A patch of exposed methionine, valine and leucine poses an awkward problem for a binder: there is plenty of oily surface to bury, but such side chains offer little to fix a partner's orientation. The site here, on an SCP2 domain-containing protein from Saprospirales, is one such patch, mostly helical and mixed with polar residues. The binder is a nanobody. Every structure and outcome below is a computed prediction, untested by experiment.

Target sequence: MTTKEVLMNLPKKVSPDAIEGVNTLFHFNLDGDDGENVTVGIKDGVAYSQEGLEGEPTCVVRAKSDNLMKILKGDMNPMMAVLTGKLKISNQGEMLKYAKLFGLM

Starting nanobody: EVQLVESGGGLVQPGRSLTLSCAASGFTGGFSMSGWYRQAPGKQRELVAAIDDKEKEYADSVKGRFTISRDNAKNSIYLQMNSLRPEDTALYYCARIAAISDDRFEIYWGQGTQVTVSS

Predicted structure:
């Protein structure tokens, strides 16, 4: 599976009970300016993913696809990735709040 | 209170070696994710080397010349710099990322130690 495919499938992995009443919206930018973008959001407790950039994000995550895949698989610590510049996050609190829900932690 | 203190910088001739040290205090937990960064005048700060419990990472420009290491008993990390070149001239910073709660982490920086490689 590609990193984009993993992000597109995230809504299928979240428990409806765990996201009841949640509203959040993440933009994932993979591989820089010429790379791909995926929106992963929860609107009124319903999770969805969409190719491209949709809406106003509460958190923007930037990474190369291979690095984000390692993080998603548990092969790279996300805090180490932030320290070394492999993962850039606009809103740490939002990322940490939902990281376990999305399988990032 | 957390603190990072670098030492070991100086003026050296090309081809020589230096060892930088960074002593950490006030951090809790047994896991240490730390690194060395450098910043030359007019340039952005860049990663030099990083270390965690599993592995070490190096910038391409220093591979084979620099070695990062850790002494957990002294709560310190080191940067052995061999075969120094003028382009290695920079202010070298120790950095450590640590969780401050279940929901937050911070990157801590030292004040830096100057390395100047010149004839």
């Amino acid at each position: 599976m590609t990193t984009k495919e993993v992000l597109m499938n995230l809504p299928k992995k979240v428990s409806p009970d765990a996201i009841e009443g949640v509203n959040t919206l993440f933009h994932f930018n993979l591989d820089g300016d010429d790379g791909e973008n995926v929106t992963v959001g929860i609107k009124d407790g319903v999770a969805y993913s969409q190719e491209g950039l949709e809406g106003e994000p509460t958190c923007v995550v930037r990474a190369k696809s291979d690095n984000l895949m390692k993080i998603l698989k548990g092969d790279m610590n996300p805090m180490m990735a932030v320290l070394t510049g492999k993962l850039k996050i606009s809103n740490q609190g939002e990322m940490l709040k939902y990281a376990k829900l999305f399988g990032l932690m | 209170e957390v603190q990072l203190v670098e030492s070991g910088g100086g003026l050296v001739q090309p081809g020589r070696s230096l060892t930088l040290s960074c002593a950490a205090s006030g951090f809790t937990g047994g896991f240490s994710m730390s690194g060395w960064y450098r910043q030359a005048p007019g340039k952005q700060r860049e990663l030099v080397a990083a270390i965690d419990d599993k592995e070490k990472e190096y910038a391409d420009s220093v591979k084979g010349r620099f070695t990062i290491s850790r002494d957990n008993a002294k709560n310190s990390i080191y940067l052995q710099m061999n075969s120094l070149r003028p382009e290695d001239t920079a202010l070298y910073y120790c950095a450590r990322i640590a969780a401050i709660s279940d929901d937050r982490f911070e990157i801590y920086w030292g004040q830096g130690t100057q390395v100047t490689v010149s004839s």

Numbering runs sequentially along each chain rather than following an antibody scheme. At the start, the binder's M33, A50, I97, F105 and I107 together cover target M79, M80, V82 and L83, while binder E57 pairs with target K86. Each round mutates the incumbent, the best design so far.

## Round 1: S34F, A50R and I97V

The model suggests that S34F, A50R and I97V together leave affinity far lower than before. Originally, binder S34 grazes target L83, A50 rests on target M80, and I97 meets target M79, V82 and L83. The variant has no reliable pose, and no single mutation can be blamed.

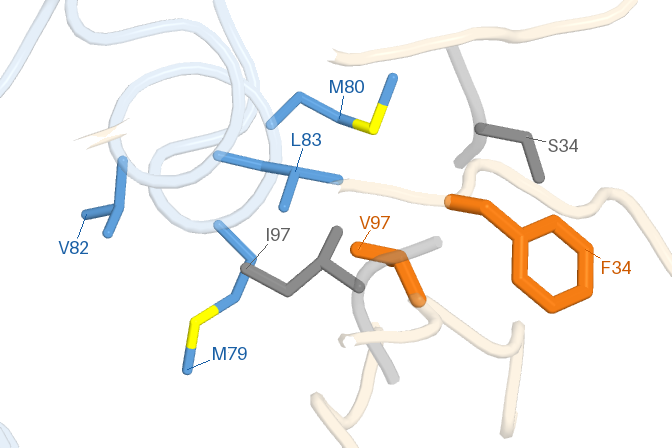
I97V and S34F near target M79, M80, V82 and L83, with old side chains gray, new ones orange and target residues blue. Here and below, any dashes link polar atoms that lie close in one sampled model; the description keeps to bonds found in a majority of the models.

## Round 2: A50L, D52N and I97T

The predicted outcome for A50L, D52N and I97T, against the incumbent, is a large loss. Binder A50 and D52 both lie against target M80, so with I97 three packing residues change at once. The model cannot place this variant confidently, leaving the cause unresolved.

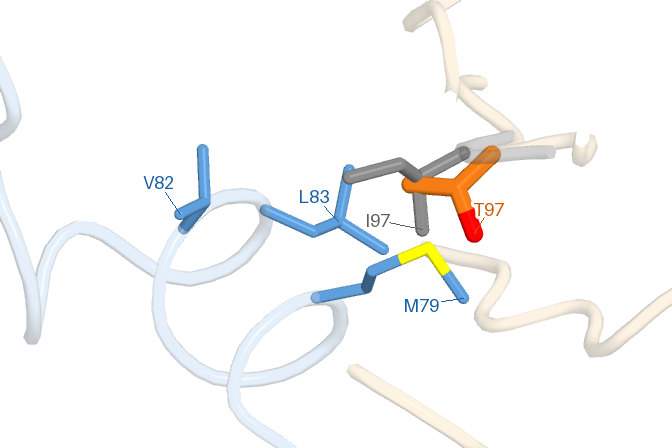
I97T laid onto the earlier pose, beside target M79, V82 and L83.

## Round 3: E57L

Relative to the incumbent, E57L is predicted to bind far worse. The CDR2 glutamate forms a salt bridge with target K86, which uncharged leucine cannot do. No dependable pose emerges, but losing that pairing is a plausible cause.

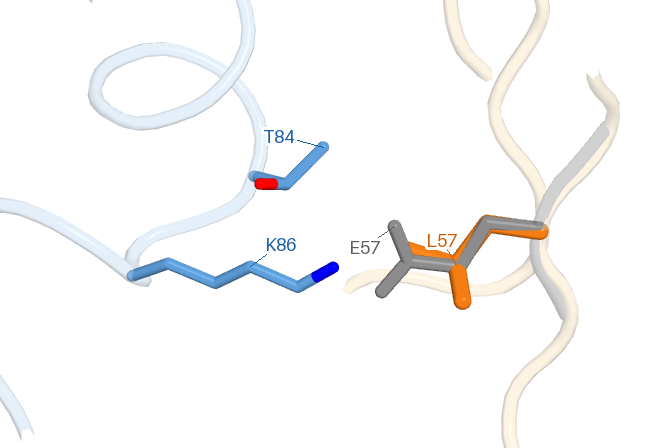
E57L laid onto the earlier pose, beside target T84 and K86.

## Round 4: I97M

The I97M variant's computed affinity seems about the same as the incumbent's. Methionine at this CDR3 position touches target M79, V82 and L83 just as isoleucine does, suggesting some freedom in hydrophobic shape. I97 stays.

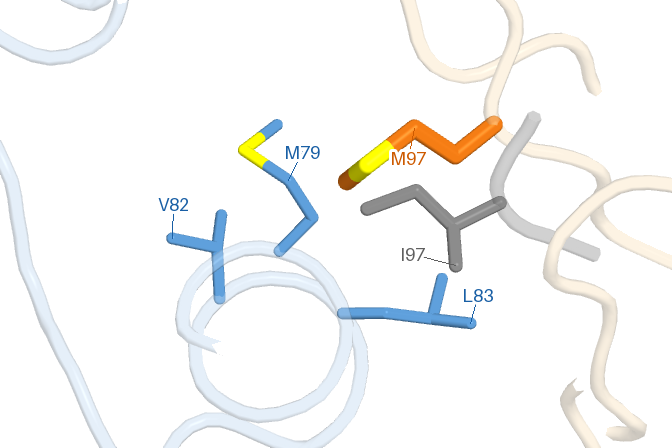
I97M with target M79, V82 and L83.

## Round 5: M33W

The model suggests that M33W leaves affinity much lower. In CDR1, methionine fits against target N77, M79 and M80. Tryptophan's rigid double ring may be too large for that space, though there is no trustworthy pose to confirm it.

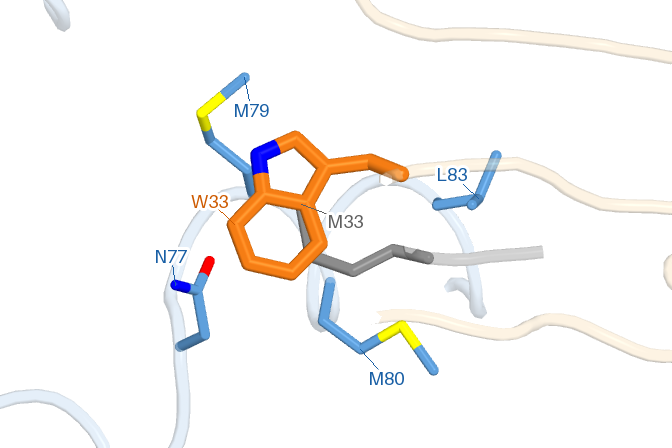
M33W with target N77, M79, M80 and L83.

## Round 6: E57Y

For E57Y, the modelled outcome against the incumbent is a heavy loss. Tyrosine can form hydrogen bonds but lacks the negative charge that glutamate offers target K86. The variant's binding geometry is uncertain.

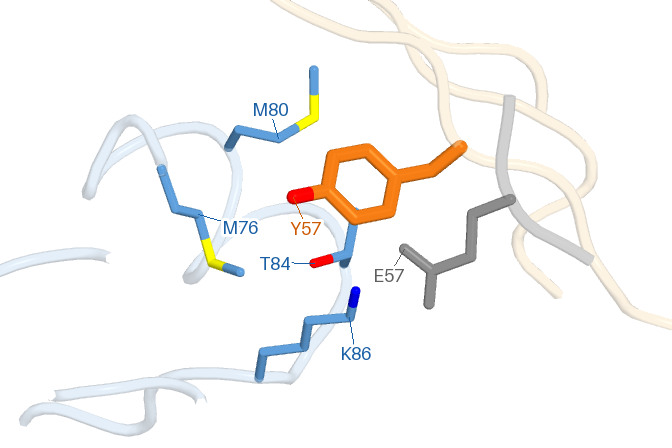
E57Y with target M76, M80, T84 and K86.

## Round 7: G35Y

Compared with the incumbent, G35Y is expected to bind far worse. Binder G35 only brushes target L83, and the tyrosine variant cannot be placed reliably. An aromatic ring may simply not fit where there was no side chain.

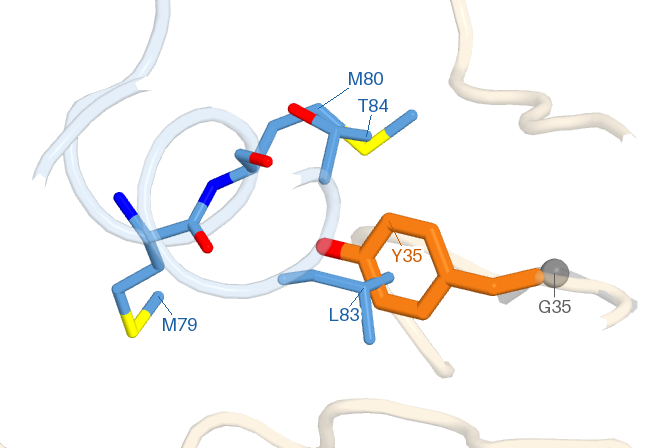
G35Y laid onto the earlier pose, beside target M79, M80, L83 and T84.

## Round 8: D102E

The D102E variant's predicted affinity appears higher than the incumbent's. In CDR3, aspartate makes no consistent target contact, whereas glutamate, one methylene longer, just reaches target L96. So faint a contact hardly explains the gain. D102E is carried forward.

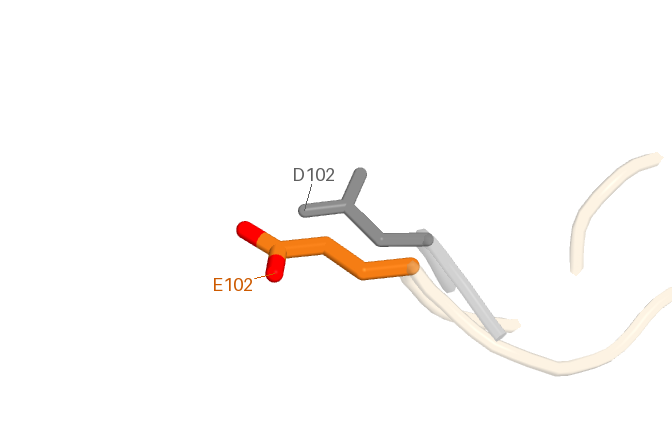
D102E, with the old binder laid onto the new pose and no target residue close enough to draw.

## Round 9: E57H

The model suggests that E57H leaves affinity far below the new incumbent's. Histidine, mostly neutral, is a poor substitute in the salt bridge to target K86, and no convincing pose results. Three different replacements now point to the charge as the likely requirement.

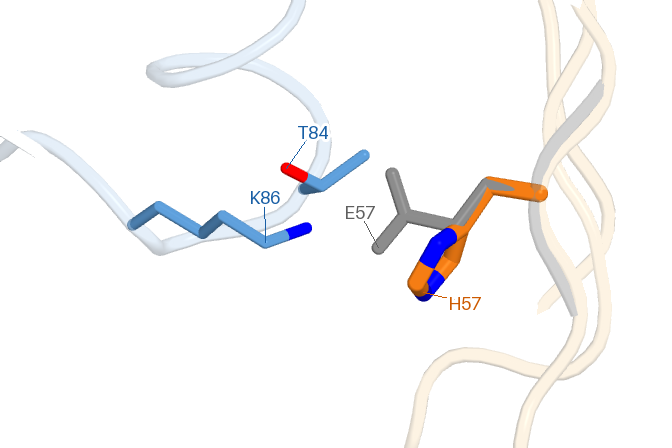
E57H laid onto the earlier pose, beside target T84 and K86.

## Round 10: M33A, K54R and D103T

The predicted outcome for M33A, K54R and D103T together is a gain over the incumbent. Binder M33 touches target M79 and M80, while alanine keeps only M80. Arginine at 54 hydrogen-bonds to the backbone of target G74, where lysine had no lasting contact. Binder position 103 retains its backbone-to-backbone bond with target G93.

Binder D52 and the backbone of binder S32 also gain hydrogen bonds to target N77. A smaller residue at 33 may let the loops settle closer, although this round cannot apportion credit. All three mutations are kept.

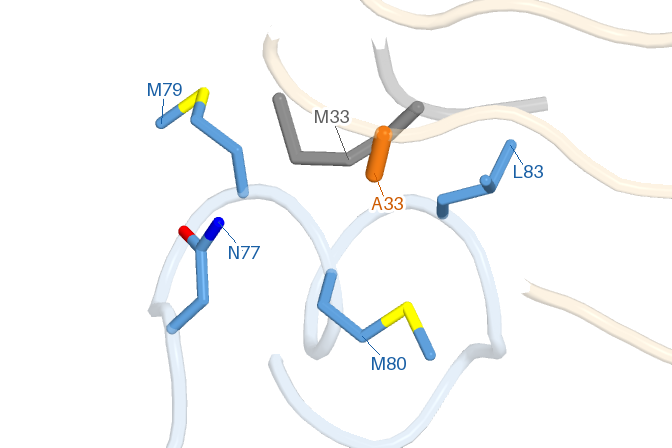
M33A with target N77, M79, M80 and L83.

## Round 11: I97T

Relative to the incumbent, I97T alone is predicted to bind worse. Threonine still meets target M79 and L83 but loses V82. Binder A33 picks up target M79 and binder I107 picks up target V82, apparently too little to offset a shorter, polar side chain on an oily surface.

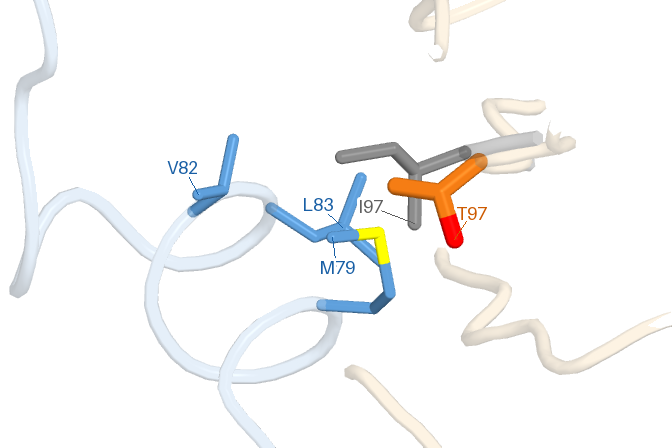
I97T with target M79, V82 and L83.

## Round 12: A33L

The A33L variant's computed affinity looks far lower than the incumbent's. Alanine sets a single methyl against target M80. Branched leucine may crowd that spot, but the model offers no firm pose to inspect.

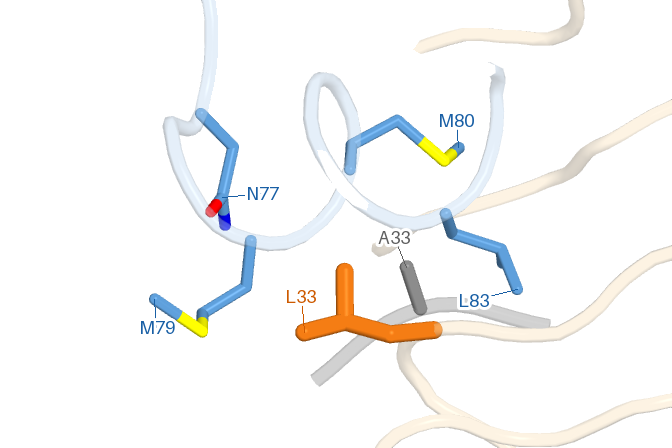
A33L with target N77, M79, M80 and L83.

## Round 13: A33F

The model suggests that A33F leaves affinity much lower than before. Phenylalanine touches target N77 and M79 as well as M80, and binder Y37 gains packing against target L83. However, binder S32 and D52 lose their hydrogen bonds to target N77, and binder R54 loses its bond to target G74. The added packing seems a poor trade.

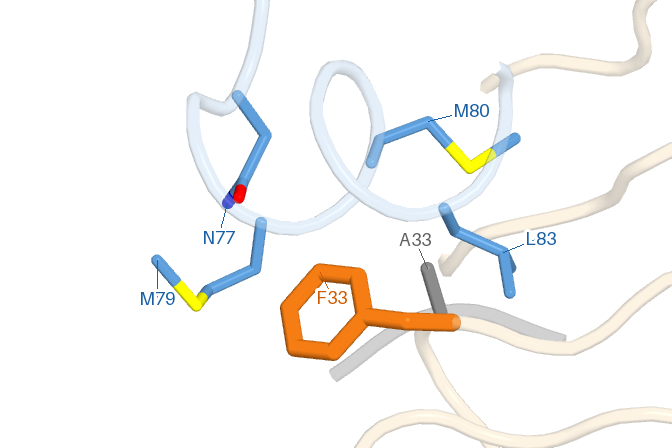
A33F with target N77, M79, M80 and L83.

## Round 14: A99I

Against the incumbent, the modelled outcome for A99I is a gain. Alanine at this CDR3 position has no regular contact, while isoleucine reaches target M79, probably burying more of the hydrophobic patch. A99I joins the incumbent.

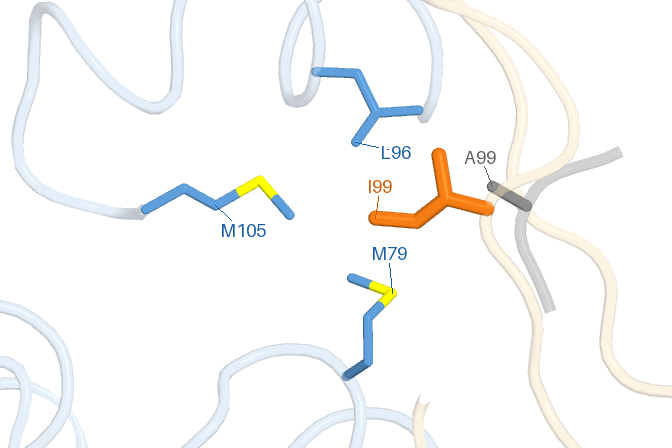
A99I with target M79, L96 and M105.

## Round 15: I97L

Relative to the incumbent, I97L is expected to bind about equally well. Leucine preserves the contacts with target M79, V82 and L83. Elsewhere, binder A33 gains contact with target L83, and binder R54 no longer rests against target D75. I97 is retained.

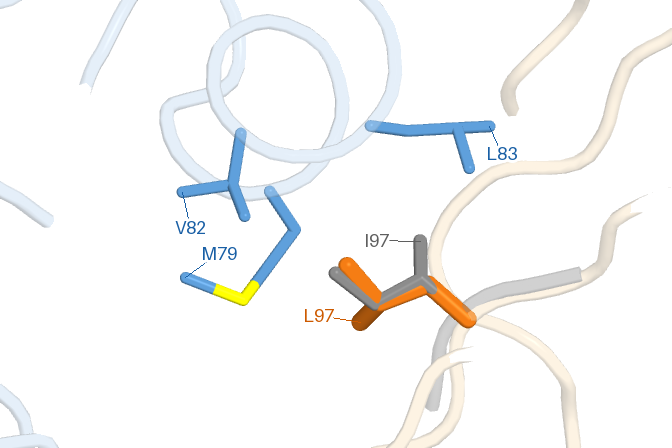
I97L with target M79, V82 and L83.

## Round 16: A33E

The A33E variant's predicted affinity seems lower than the incumbent's. Glutamate extends beyond target M80 to M79 and N77, hydrogen-bonding to the latter. Yet binder S32 loses its bond to target N77 and its contact with M79, and binder R54 loses its bond to target G74. Again, a larger residue appears to displace its neighbours.

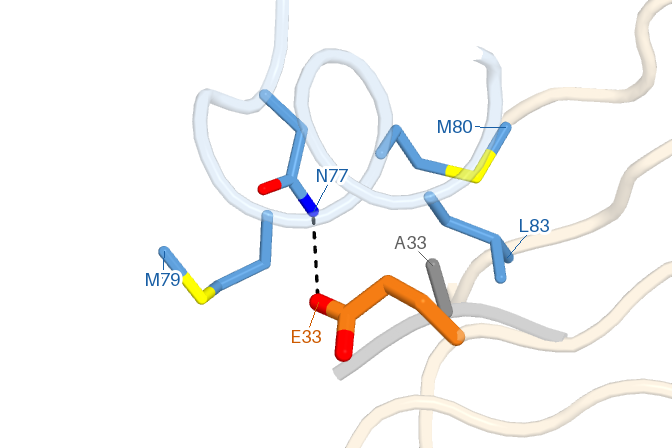
A33E with target N77, M79, M80 and L83.

## What this target wants

The best design is the one from round 14, carrying M33A, K54R, A99I, D102E and D103T. It is predicted to bind far better than the start, with a confidently modelled interface.

Final nanobody: EVQLVESGGGLVQPGRSLTLSCAASGFTGGFSASGWYRQAPGKQRELVAAIDDREKEYADSVKGRFTISRDNAKNSIYLQMNSLRPEDTALYYCARIAIISETRFEIYWGQGTQVTVSS

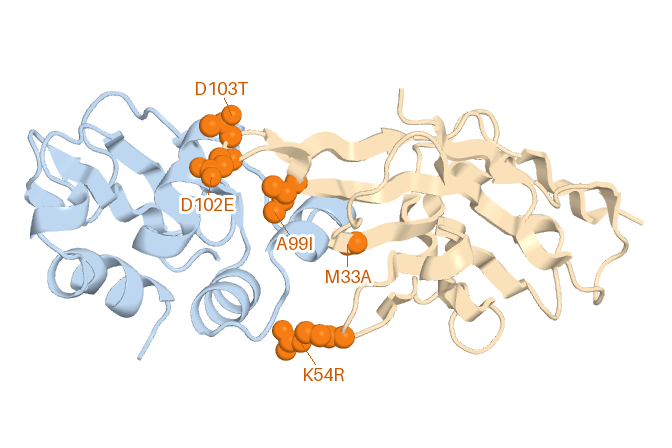
The final complex, with the target pale blue, the binder pale orange and side chains that differ from the start as orange spheres.

The predictions favor a hydrophobic CDR3 over target M79, V82 and L83: isoleucine, leucine or methionine at binder position 97, isoleucine at 99, and the unvaried F105 alongside. Binder framework residues Y37 and L47, also unvaried, add a hydrogen bond to the backbone of target L83 and packing against target T84.

Around that core, they favor specific polar partners. Binder position 57 needs a negative charge, it seems, to face target K86. Alanine is the preferred residue at binder position 33, probably because it leaves room for binder S32 and D52 to bond with target N77, and for binder R54 to reach the backbone of target G74 and D75. Glutamate is favored at binder position 102, for unclear reasons.

The predictions argue against removing the binder's charge at 57, placing threonine at 97, or adding bulk at 33 or 35. Extra packing appears to help where it leaves the surrounding hydrogen bonds intact.